Target, WhiE I from Streptomyces: MQRYAITFRVRPGTEEAVKELLMSYRPPKLHAADGTRLLGGSVFMKDGQIVRMIEIDGTLDGLIEHLSQDASIQEVERRLDEYLVEEDRRAADTPDGARAFFRRALMEHVTTRRAPDRAAAADGASS

Starting antibody Fv: VH: EVQLVESGGGLMRPGGSLKLSCAASGFDFNEDWMSWVRQTPEKRLEWVAYILARTRKTYYADTEKGRFTISRDNAKNTLYLQLSSLKIEDTAMYYCVRMDPWPYTFEYWGQGTSVTVSS VL: DIKMTQSPSSMYASLGERVTFTCKASQDVDDDVSWFQQRPGKSPKTLIYRSDELLDGVPSRFSGSGSGQDYSLTISSLEYEDMGVYFCLQMYDDPFTFGGGTKLELK

Co-folded model of the target and the binder:
Amino acid sequence: MQRYAITFRVRPGTEEAVKELLMSYRPPKLHAADGTRLLGGSVFMKDGQIVRMIEIDGTLDGLIEHLSQDASIQEVERRLDEYLVEEDRRAADTPDGARAFFRRALMEHVTTRRAPDRAAAADGASS
Amino acid sequence: EVQLVESGGGLMRPGGSLKLSCAASGFDFNEDWMSWVRQTPEKRLEWVAYILARTRKTYYADTEKGRFTISRDNAKNTLYLQLSSLKIEDTAMYYCVRMDPWPYTFEYWGQGTSVTVSS
Amino acid sequence: DIKMTQSPSSMYASLGERVTFTCKASQDVDDDVSWFQQRPGKSPKTLIYRSDELLDGVPSRFSGSGSGQDYSLTISSLEYEDMGVYFCLQMYDDPFTFGGGTKLELK
Repeated sequence: MQRYAITFRVRPGTEEAVKELLMSYRPPKLHAADGTRLLGGSVFMKDGQIVRMIEIDGTLDGLIEHLSQDASIQEVERRLDEYLVEEDRRAADTPDGARAFFRRALMEHVTTRRAPDRAAAADGASS
Repeated sequence: EVQLVESGGGLMRPGGSLKLSCAASGFDFNEDWMSWVRQTPEKRLEWVAYILARTRKTYYADTEKGRFTISRDNAKNTLYLQLSSLKIEDTAMYYCVRMDPWPYTFEYWGQGTSVTVSS
Repeated sequence: DIKMTQSPSSMYASLGERVTFTCKASQDVDDDVSWFQQRPGKSPKTLIYRSDELLDGVPSRFSGSGSGQDYSLTISSLEYEDMGVYFCLQMYDDPFTFGGGTKLELK
């Protein structure tokens, strides 16, 4: 299981429109063409700064390709461009604008900590 | 354990009003979309409405627009359906349904509450 | 509105048989098809979402497939508890619409 996050900023005064957009879209298909599985995600916002986290089982390249080809995600990205600050907008005239945006916005993974699975931990402890 | 318990159904005359309730437990009600689906006496399933989690934006099937109102009270973990101007064809079993946006399906169905409209 | 057509309205099969239900949409619904089982006297239970994903707790003998306008649900080896009515639903566009159902009865 891998976790990835991107961050980007929206213009002042557009925050509520952006929240509505990000809460209401149809999610992408959960299986990518290369076998990557989309397992879940979260979106956070503070002062116009957005963090979008996604969990997968597979590859980052598989995730990026899958999202860039998904019709619902394409529509969300198109509408989102209206709200992004200039430096975070996709390059409108390049075929690779979506890939370039994801790579530019990609956050460094610092750490992950999780509680053990209670059922699995109990089994391991007893053996 | 996820539980959805509908109530408020009954026998009504045409033109009447009724408020259905759905008590939810066993999941984070505040994060989930909620829906009402009905099953006619002919056993056909018909989507009625859904409501988003945080913005509470609402969506309705065209045939029920203006007569039915979906709402939620997140403090009480309760979903509502206000039925107004009831017609005989509104006779159905009304199901409260959990609609999780990630799987994007009607994930869990309640037991239903029966609404009968007859003169 | 998008019409979801299920036929036949009923079918009979024996325990252990492979059973396939079909559902045809009046237009491309981009795999936004779910399948539900309704046992006699019970509320519907969700089996499959997004055309081919099993909901947690659904037995692995159930599988979904299809794309575009044509979708199917398969039971690989029919068991006694599988008796009931099976419905499809599209969630691609408002209003969300169900198929008319196919009743499965054991021989």

The site spanned target residues E20 to H31, running from a helix into a loop, and the strand segment L38 to G40. Binder residues are marked HC (heavy chain) or LC (light chain) and numbered sequentially along each chain; unmarked residues belong to the target. All structures and binding outcomes were computed, with no affinity measurements behind them. Each step was compared with the template, the best design up to that point.

Step 1 was HC W102N + LC D32Q + LC Y49L. In CDR-H3, HC W102 had rested on L30, L38, L39 and G40; LC D32 had formed a salt bridge with R26, and framework residue LC Y49 had lain against L30. The target was predicted to find this variant a far looser partner. No reliable pose emerged, plausibly because two aromatic contacts and a charge pair were removed together.

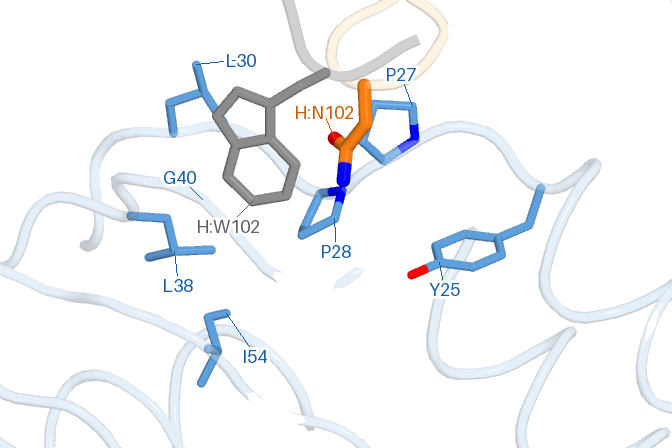
HC W102N, overlaid on the earlier pose near L30, L38 and G40, with the old side chain gray, the new one orange and target residues blue. In every panel, a dashed line is a polar contact in that particular model; the discussion ignores those that don't recur across predictions.

Step 2 was HC R56S + LC E53D. HC R56 had made no lasting contact, while LC E53 in CDR-L2 had hydrogen-bonded to H31. The predicted effect was stronger binding, and the variant became the template. LC D53 kept the hydrogen bond and added a salt bridge with R37, although LC Y92 loosened from R26. The shorter acid may have fitted better between H31 and R37.

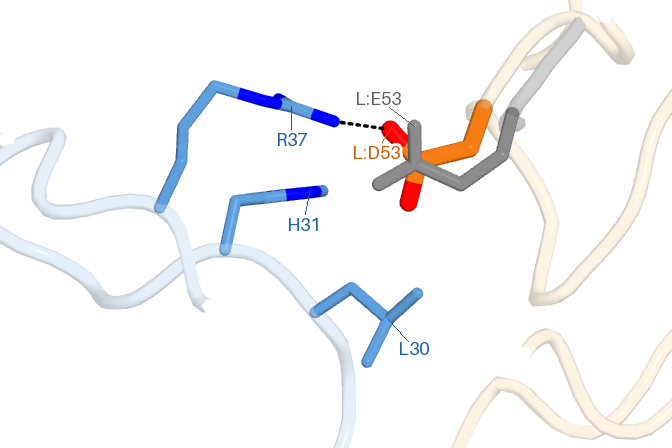
LC E53D beside L30, H31 and R37.

Step 3 was LC D30W + LC Y92E. LC D30 in CDR-L1 had paired with R26, which LC Y92 in CDR-L3 only grazed. The predicted effect on binding was a large reduction. The complex could not be modelled with confidence; replacing an acid with a bulky ring beside R26 was one possible cause.

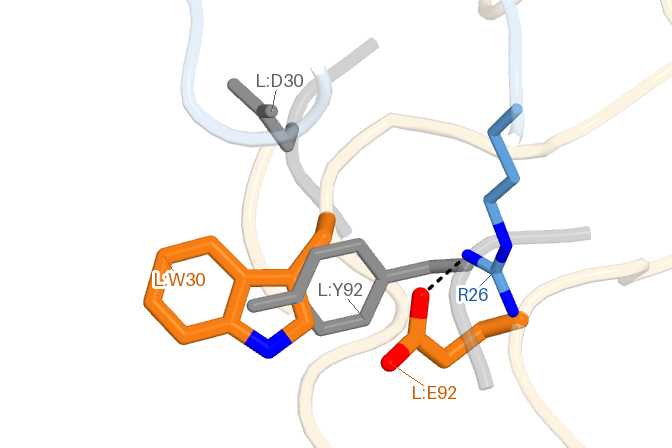
LC Y92E and LC D30W near R26.

Step 4 was LC D30G + LC D31A + LC Y49F. The two aspartates had formed salt bridges with R26 and K29, respectively, and LC Y49 had brushed L30 and R37. The variant showed a loss of predicted affinity. LC F49 settled against L30, but both bridges vanished and LC R50 eased off K29. The lost charge pairs probably outweighed the added packing.

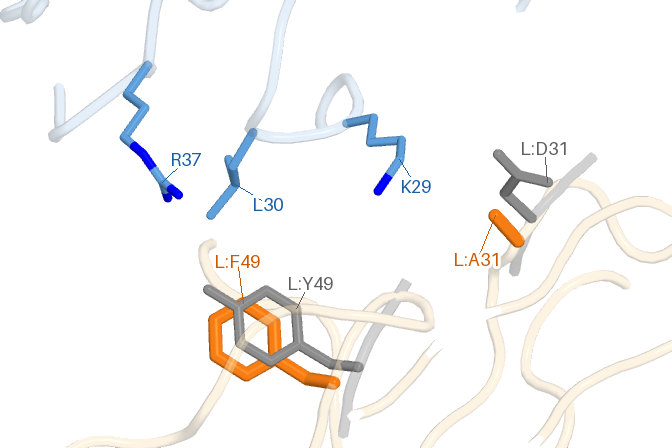
LC Y49F and LC D31A near K29, L30 and R37.

Step 5 was HC L52N + LC D53E. HC L52 in CDR-H2 had packed against S24, and LC D53 had engaged H31 and R37. Weaker binding was computed. HC N52 left S24 and merely skimmed E20, while LC E53 retained R37 but lost H31. Either loss could have been responsible.

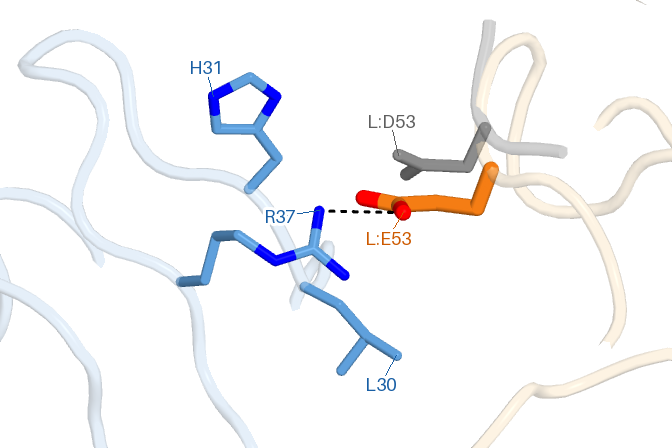
LC D53E beside L30, H31 and R37.

Step 6 was HC Y59E + HC P103I. The old residues had lightly touched S24 and L30, respectively. The target was predicted to find this variant a tighter partner, and it became the template. HC E59 made no persistent contact and HC I103 still only grazed L30, so the contacts did not explain the gain.

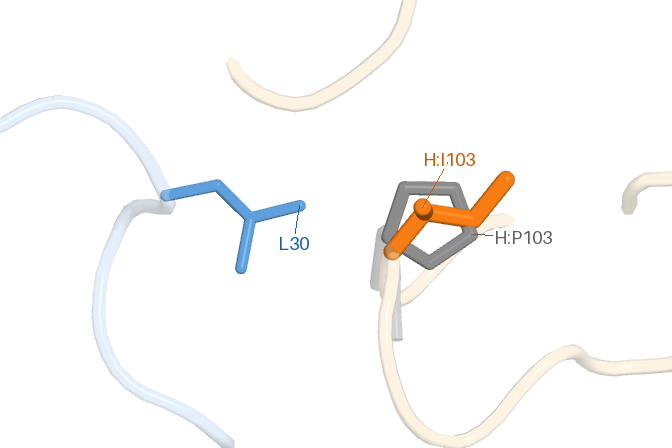
HC P103I near L30.

Step 7 was HC W102T + LC R50M. HC W102 had covered L30 and L38 to G40, while LC R50 had skimmed P27, P28 and K29. The expected effect was weaker binding. LC M50 packed more closely on those loop residues, but HC T102 only brushed P27 and L30. Threonine was probably too small to cover the nonpolar patch.

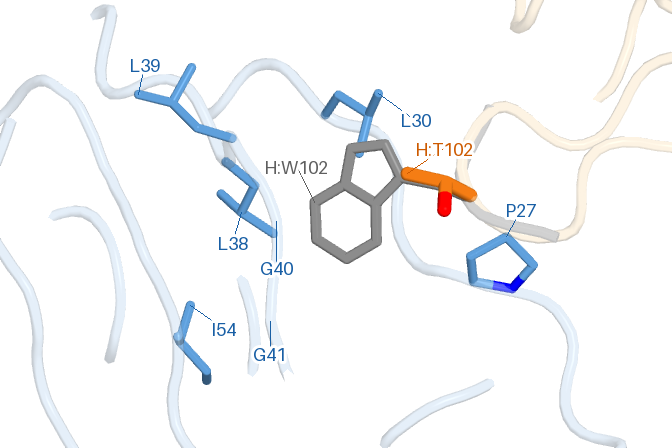
HC W102T facing P27, L30 and L38 to G41.

Step 8 was LC D30E + LC D52G. LC D30 had been paired with R26, and LC D52 had no regular contact. The predicted effect was about neutral, and the template was kept. LC E30 touched R26 and K29 only lightly. Retaining negative charge near this basic loop may have mattered more than the particular salt bridge.

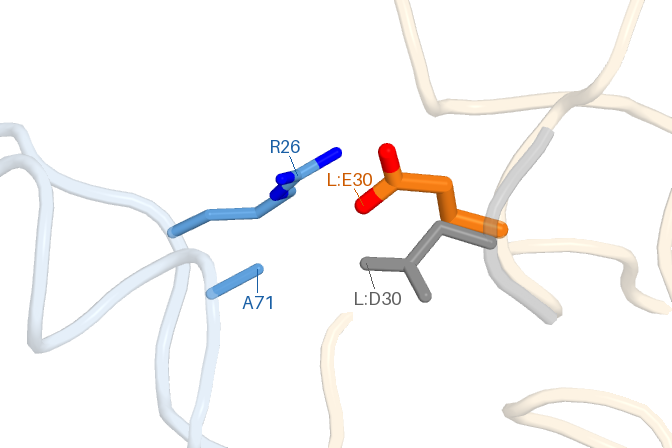
LC D30E near R26 and A71.

Step 9 was LC D31P + LC Y49R. LC D31 had formed a salt bridge with K29, and LC Y49 had just reached L30. The variant showed a large loss of predicted affinity. LC P31 lay against K29 without pairing its charge, and LC R49 found no partner. The links from LC D30 to R26 and LC D53 to H31 also broke, although HC K57 gained a bridge to E20. A more positive light chain probably suited the basic loop poorly, and proline may have distorted CDR-L1.

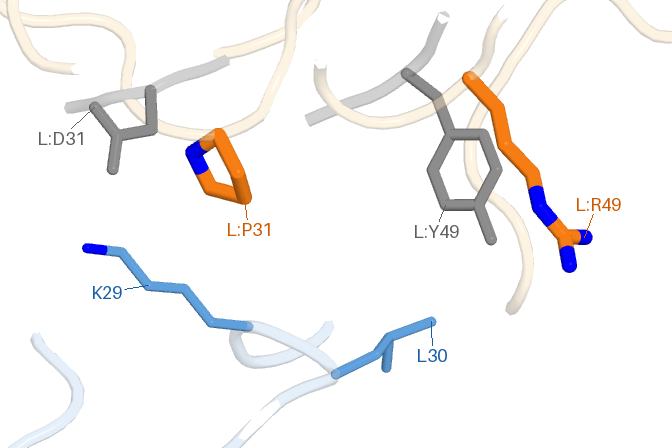
LC D31P and LC Y49R near K29 and L30.

Step 10 was HC W33I + LC D30W. HC W33 in CDR-H1 had rested on S24, and LC D30 had paired with R26. Much weaker binding was computed. HC I33 lost hold of the target, and LC W30 lay against A71 instead of R26. That contact and new packing of HC K57 on E20 apparently could not replace the two lost interactions.

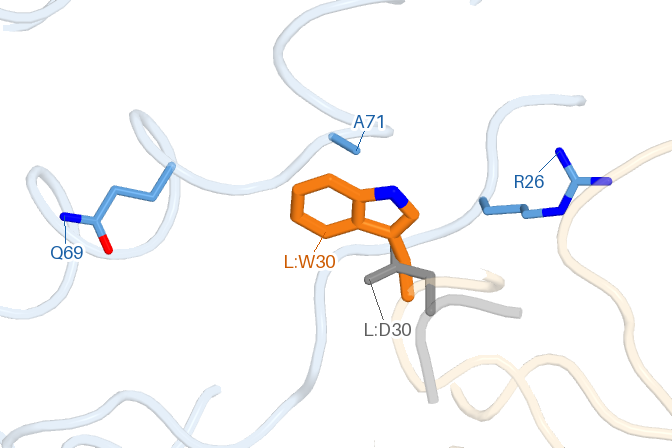
LC D30W near R26, Q69 and A71.

Step 11 was HC Y104N + LC D30N. HC Y104 had packed against R26 and P27, and LC D30 had supplied a countercharge to R26. The target was predicted to find this variant a far looser partner. HC N104 kept only P27, and LC N30 grazed K29. Losing both a ring and an acid around R26 probably outweighed the contacts gained by HC K57 with E20 and LC D31 with K29.

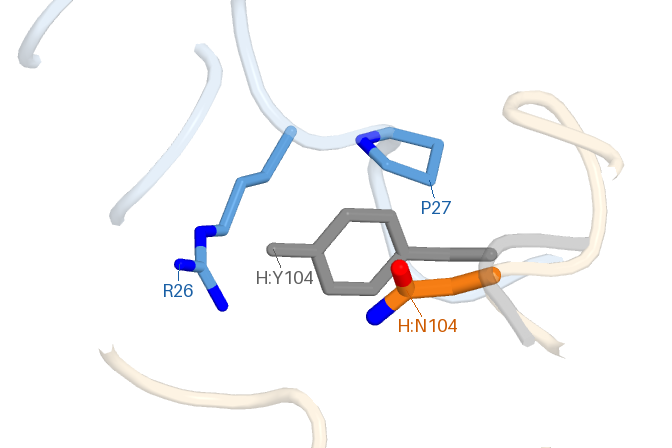
HC Y104N beside R26 and P27.

Step 12 was HC W102F + LC D32E + LC Y92D. HC W102 had covered L30 and L38 to G40, LC D32 had paired with R26, and LC Y92 had no lasting contact. The modelled effect was stronger binding, and the variant became the template. HC F102 covered the same patch. LC D92 took up R26 through a salt bridge and a backbone hydrogen bond, while LC E32 and LC D30 switched to K29. New hydrogen bonds also joined HC Y104 to R26 and LC R50 to the P28 backbone. This redistribution of acids may have driven the gain, though no edit was tested alone.

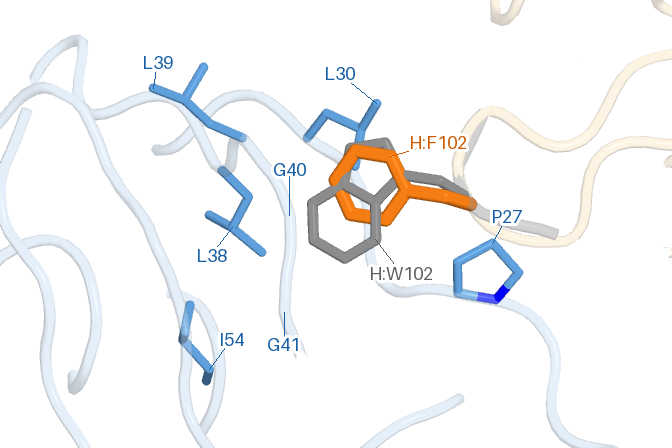
HC W102F facing P27, L30 and L38 to G41.

Step 13 was HC Y104F + LC D30Y. HC Y104 had packed on R26 and P27 and hydrogen-bonded to R26; LC D30 had held K29 by a salt bridge and a backbone hydrogen bond. The predicted effect was a large reduction in binding. The ring packing and backbone bond survived, but the hydroxyl's bond was gone, as were the bridges from both LC D30 and LC E32 to K29. Packing alone appeared insufficient at this loop.

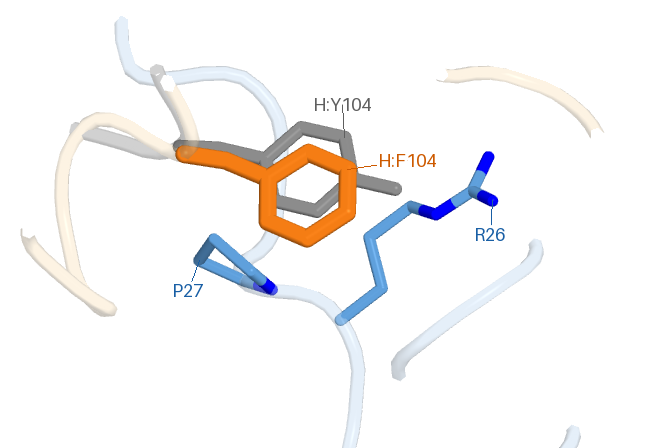
HC Y104F beside R26 and P27.

Step 14 was HC T55G + HC T58A, both in CDR-H2. HC T55 had lain against E20, and HC T58 had no regular contact. The variant showed essentially no change in predicted affinity and was not adopted. Neither new residue engaged the target, but HC W33 bonded to the M23 backbone, and HC R54 paired with E16 and packed on E20, possibly compensating.

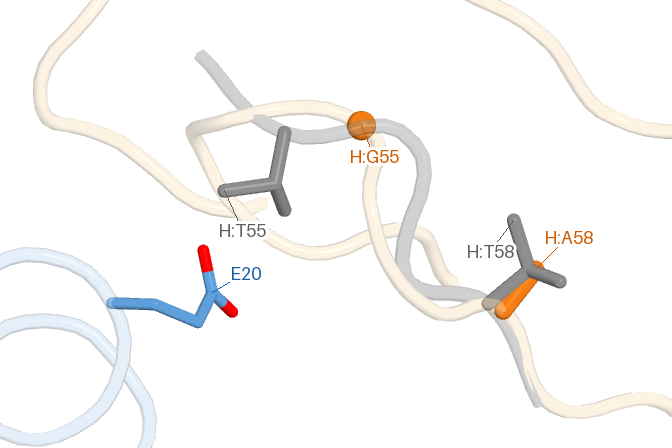
HC T55G and HC T58A, with E20 shown.

Step 15 was HC F106L + LC D93K. HC F106 had made no lasting contact, and LC D93 had only brushed R26. Roughly unaltered binding was computed, and the template stayed. Neither replacement engaged the target, which may explain why even a charge reversal was tolerated.

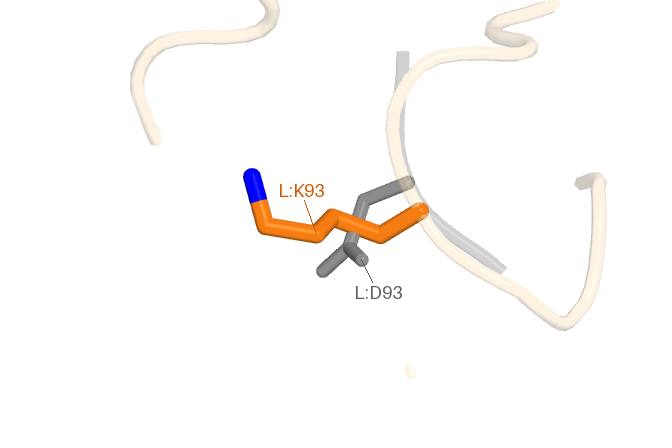
LC D93K, with no target residue close enough to be drawn.

Step 16 was HC F102N + LC D30I. HC F102 had covered L30 and L38 to G40, and LC D30 had held K29. The target was predicted to find this variant a looser partner. HC N102 only skimmed P27 and L30, LC I30 grazed R26, and LC E32 lost its bridge to K29. Uncovering the patch and unpairing the lysine probably both contributed.

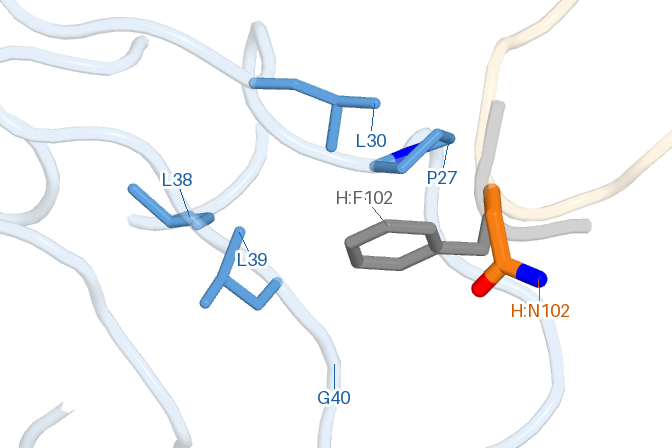
HC F102N facing P27, L30 and L38 to G40.

Step 17 was HC T55G + LC D31G. HC T55 had rested on E20, while LC D31 had no regular contact in this template. Binding was expected to be neither stronger nor weaker, and the template was retained. Neither glycine engaged the target, and HC W33 again bonded to the M23 backbone. LC D31 had probably become dispensable once its neighbours held K29.

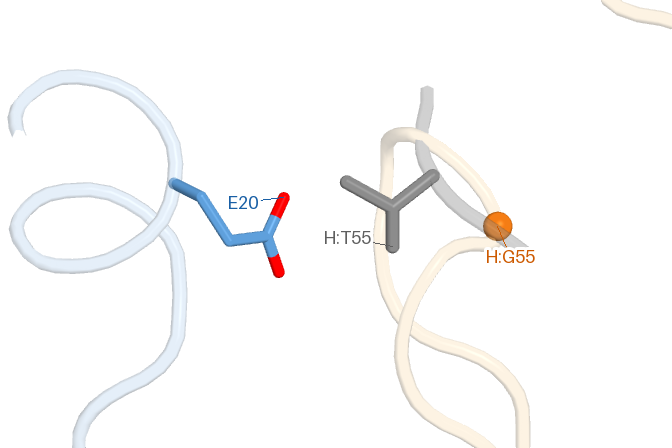
HC T55G near E20.

The best design came from step 12 and carried HC R56S + Y59E + W102F + P103I and LC D32E + E53D + Y92D. It had a confidently modelled interface and was predicted to bind far better than the starting Fv.

Final sequence: VH: EVQLVESGGGLMRPGGSLKLSCAASGFDFNEDWMSWVRQTPEKRLEWVAYILARTSKTEYADTEKGRFTISRDNAKNTLYLQLSSLKIEDTAMYYCVRMDPFIYTFEYWGQGTSVTVSS VL: DIKMTQSPSSMYASLGERVTFTCKASQDVDDEVSWFQQRPGKSPKTLIYRSDDLLDGVPSRFSGSGSGQDYSLTISSLEYEDMGVYFCLQMDDDPFTFGGGTKLELK

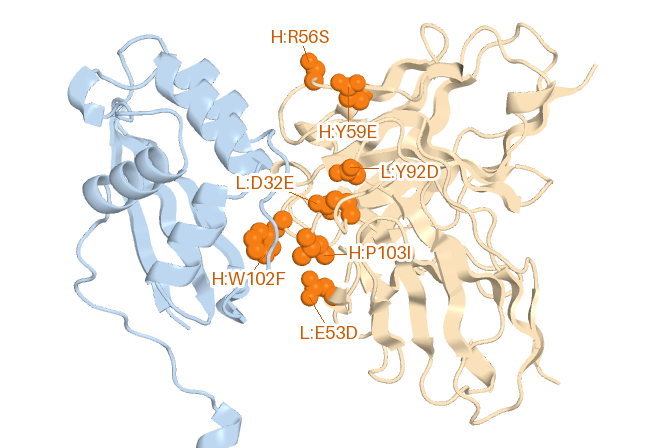
The final complex, with the target pale blue, the binder pale orange and side chains that differ from the start as orange spheres.

Because edits were always combined, preferences at single positions remained inferences. The predictions favored an aromatic ring at HC 102 over L30 and L38 to G40, and tyrosine at HC 104 to pack on R26 and P27 and hydrogen-bond to R26. They favored acids around the basic loop: LC D92 for R26, LC D30 and LC E32 for K29, and the short LC D53 beside H31 and R37. HC W33 and HC L52 supplied packing on S24, and LC R50 bonded to the loop backbone, whereas HC 55, 58 and 106 and LC 52 and 93 tolerated the changes tried. The predictions argued against small polar residues at HC 102 or 104, any uncharged replacement tried at LC 30, loss of the packing on S24, and proline at LC 31 combined with arginine at LC 49.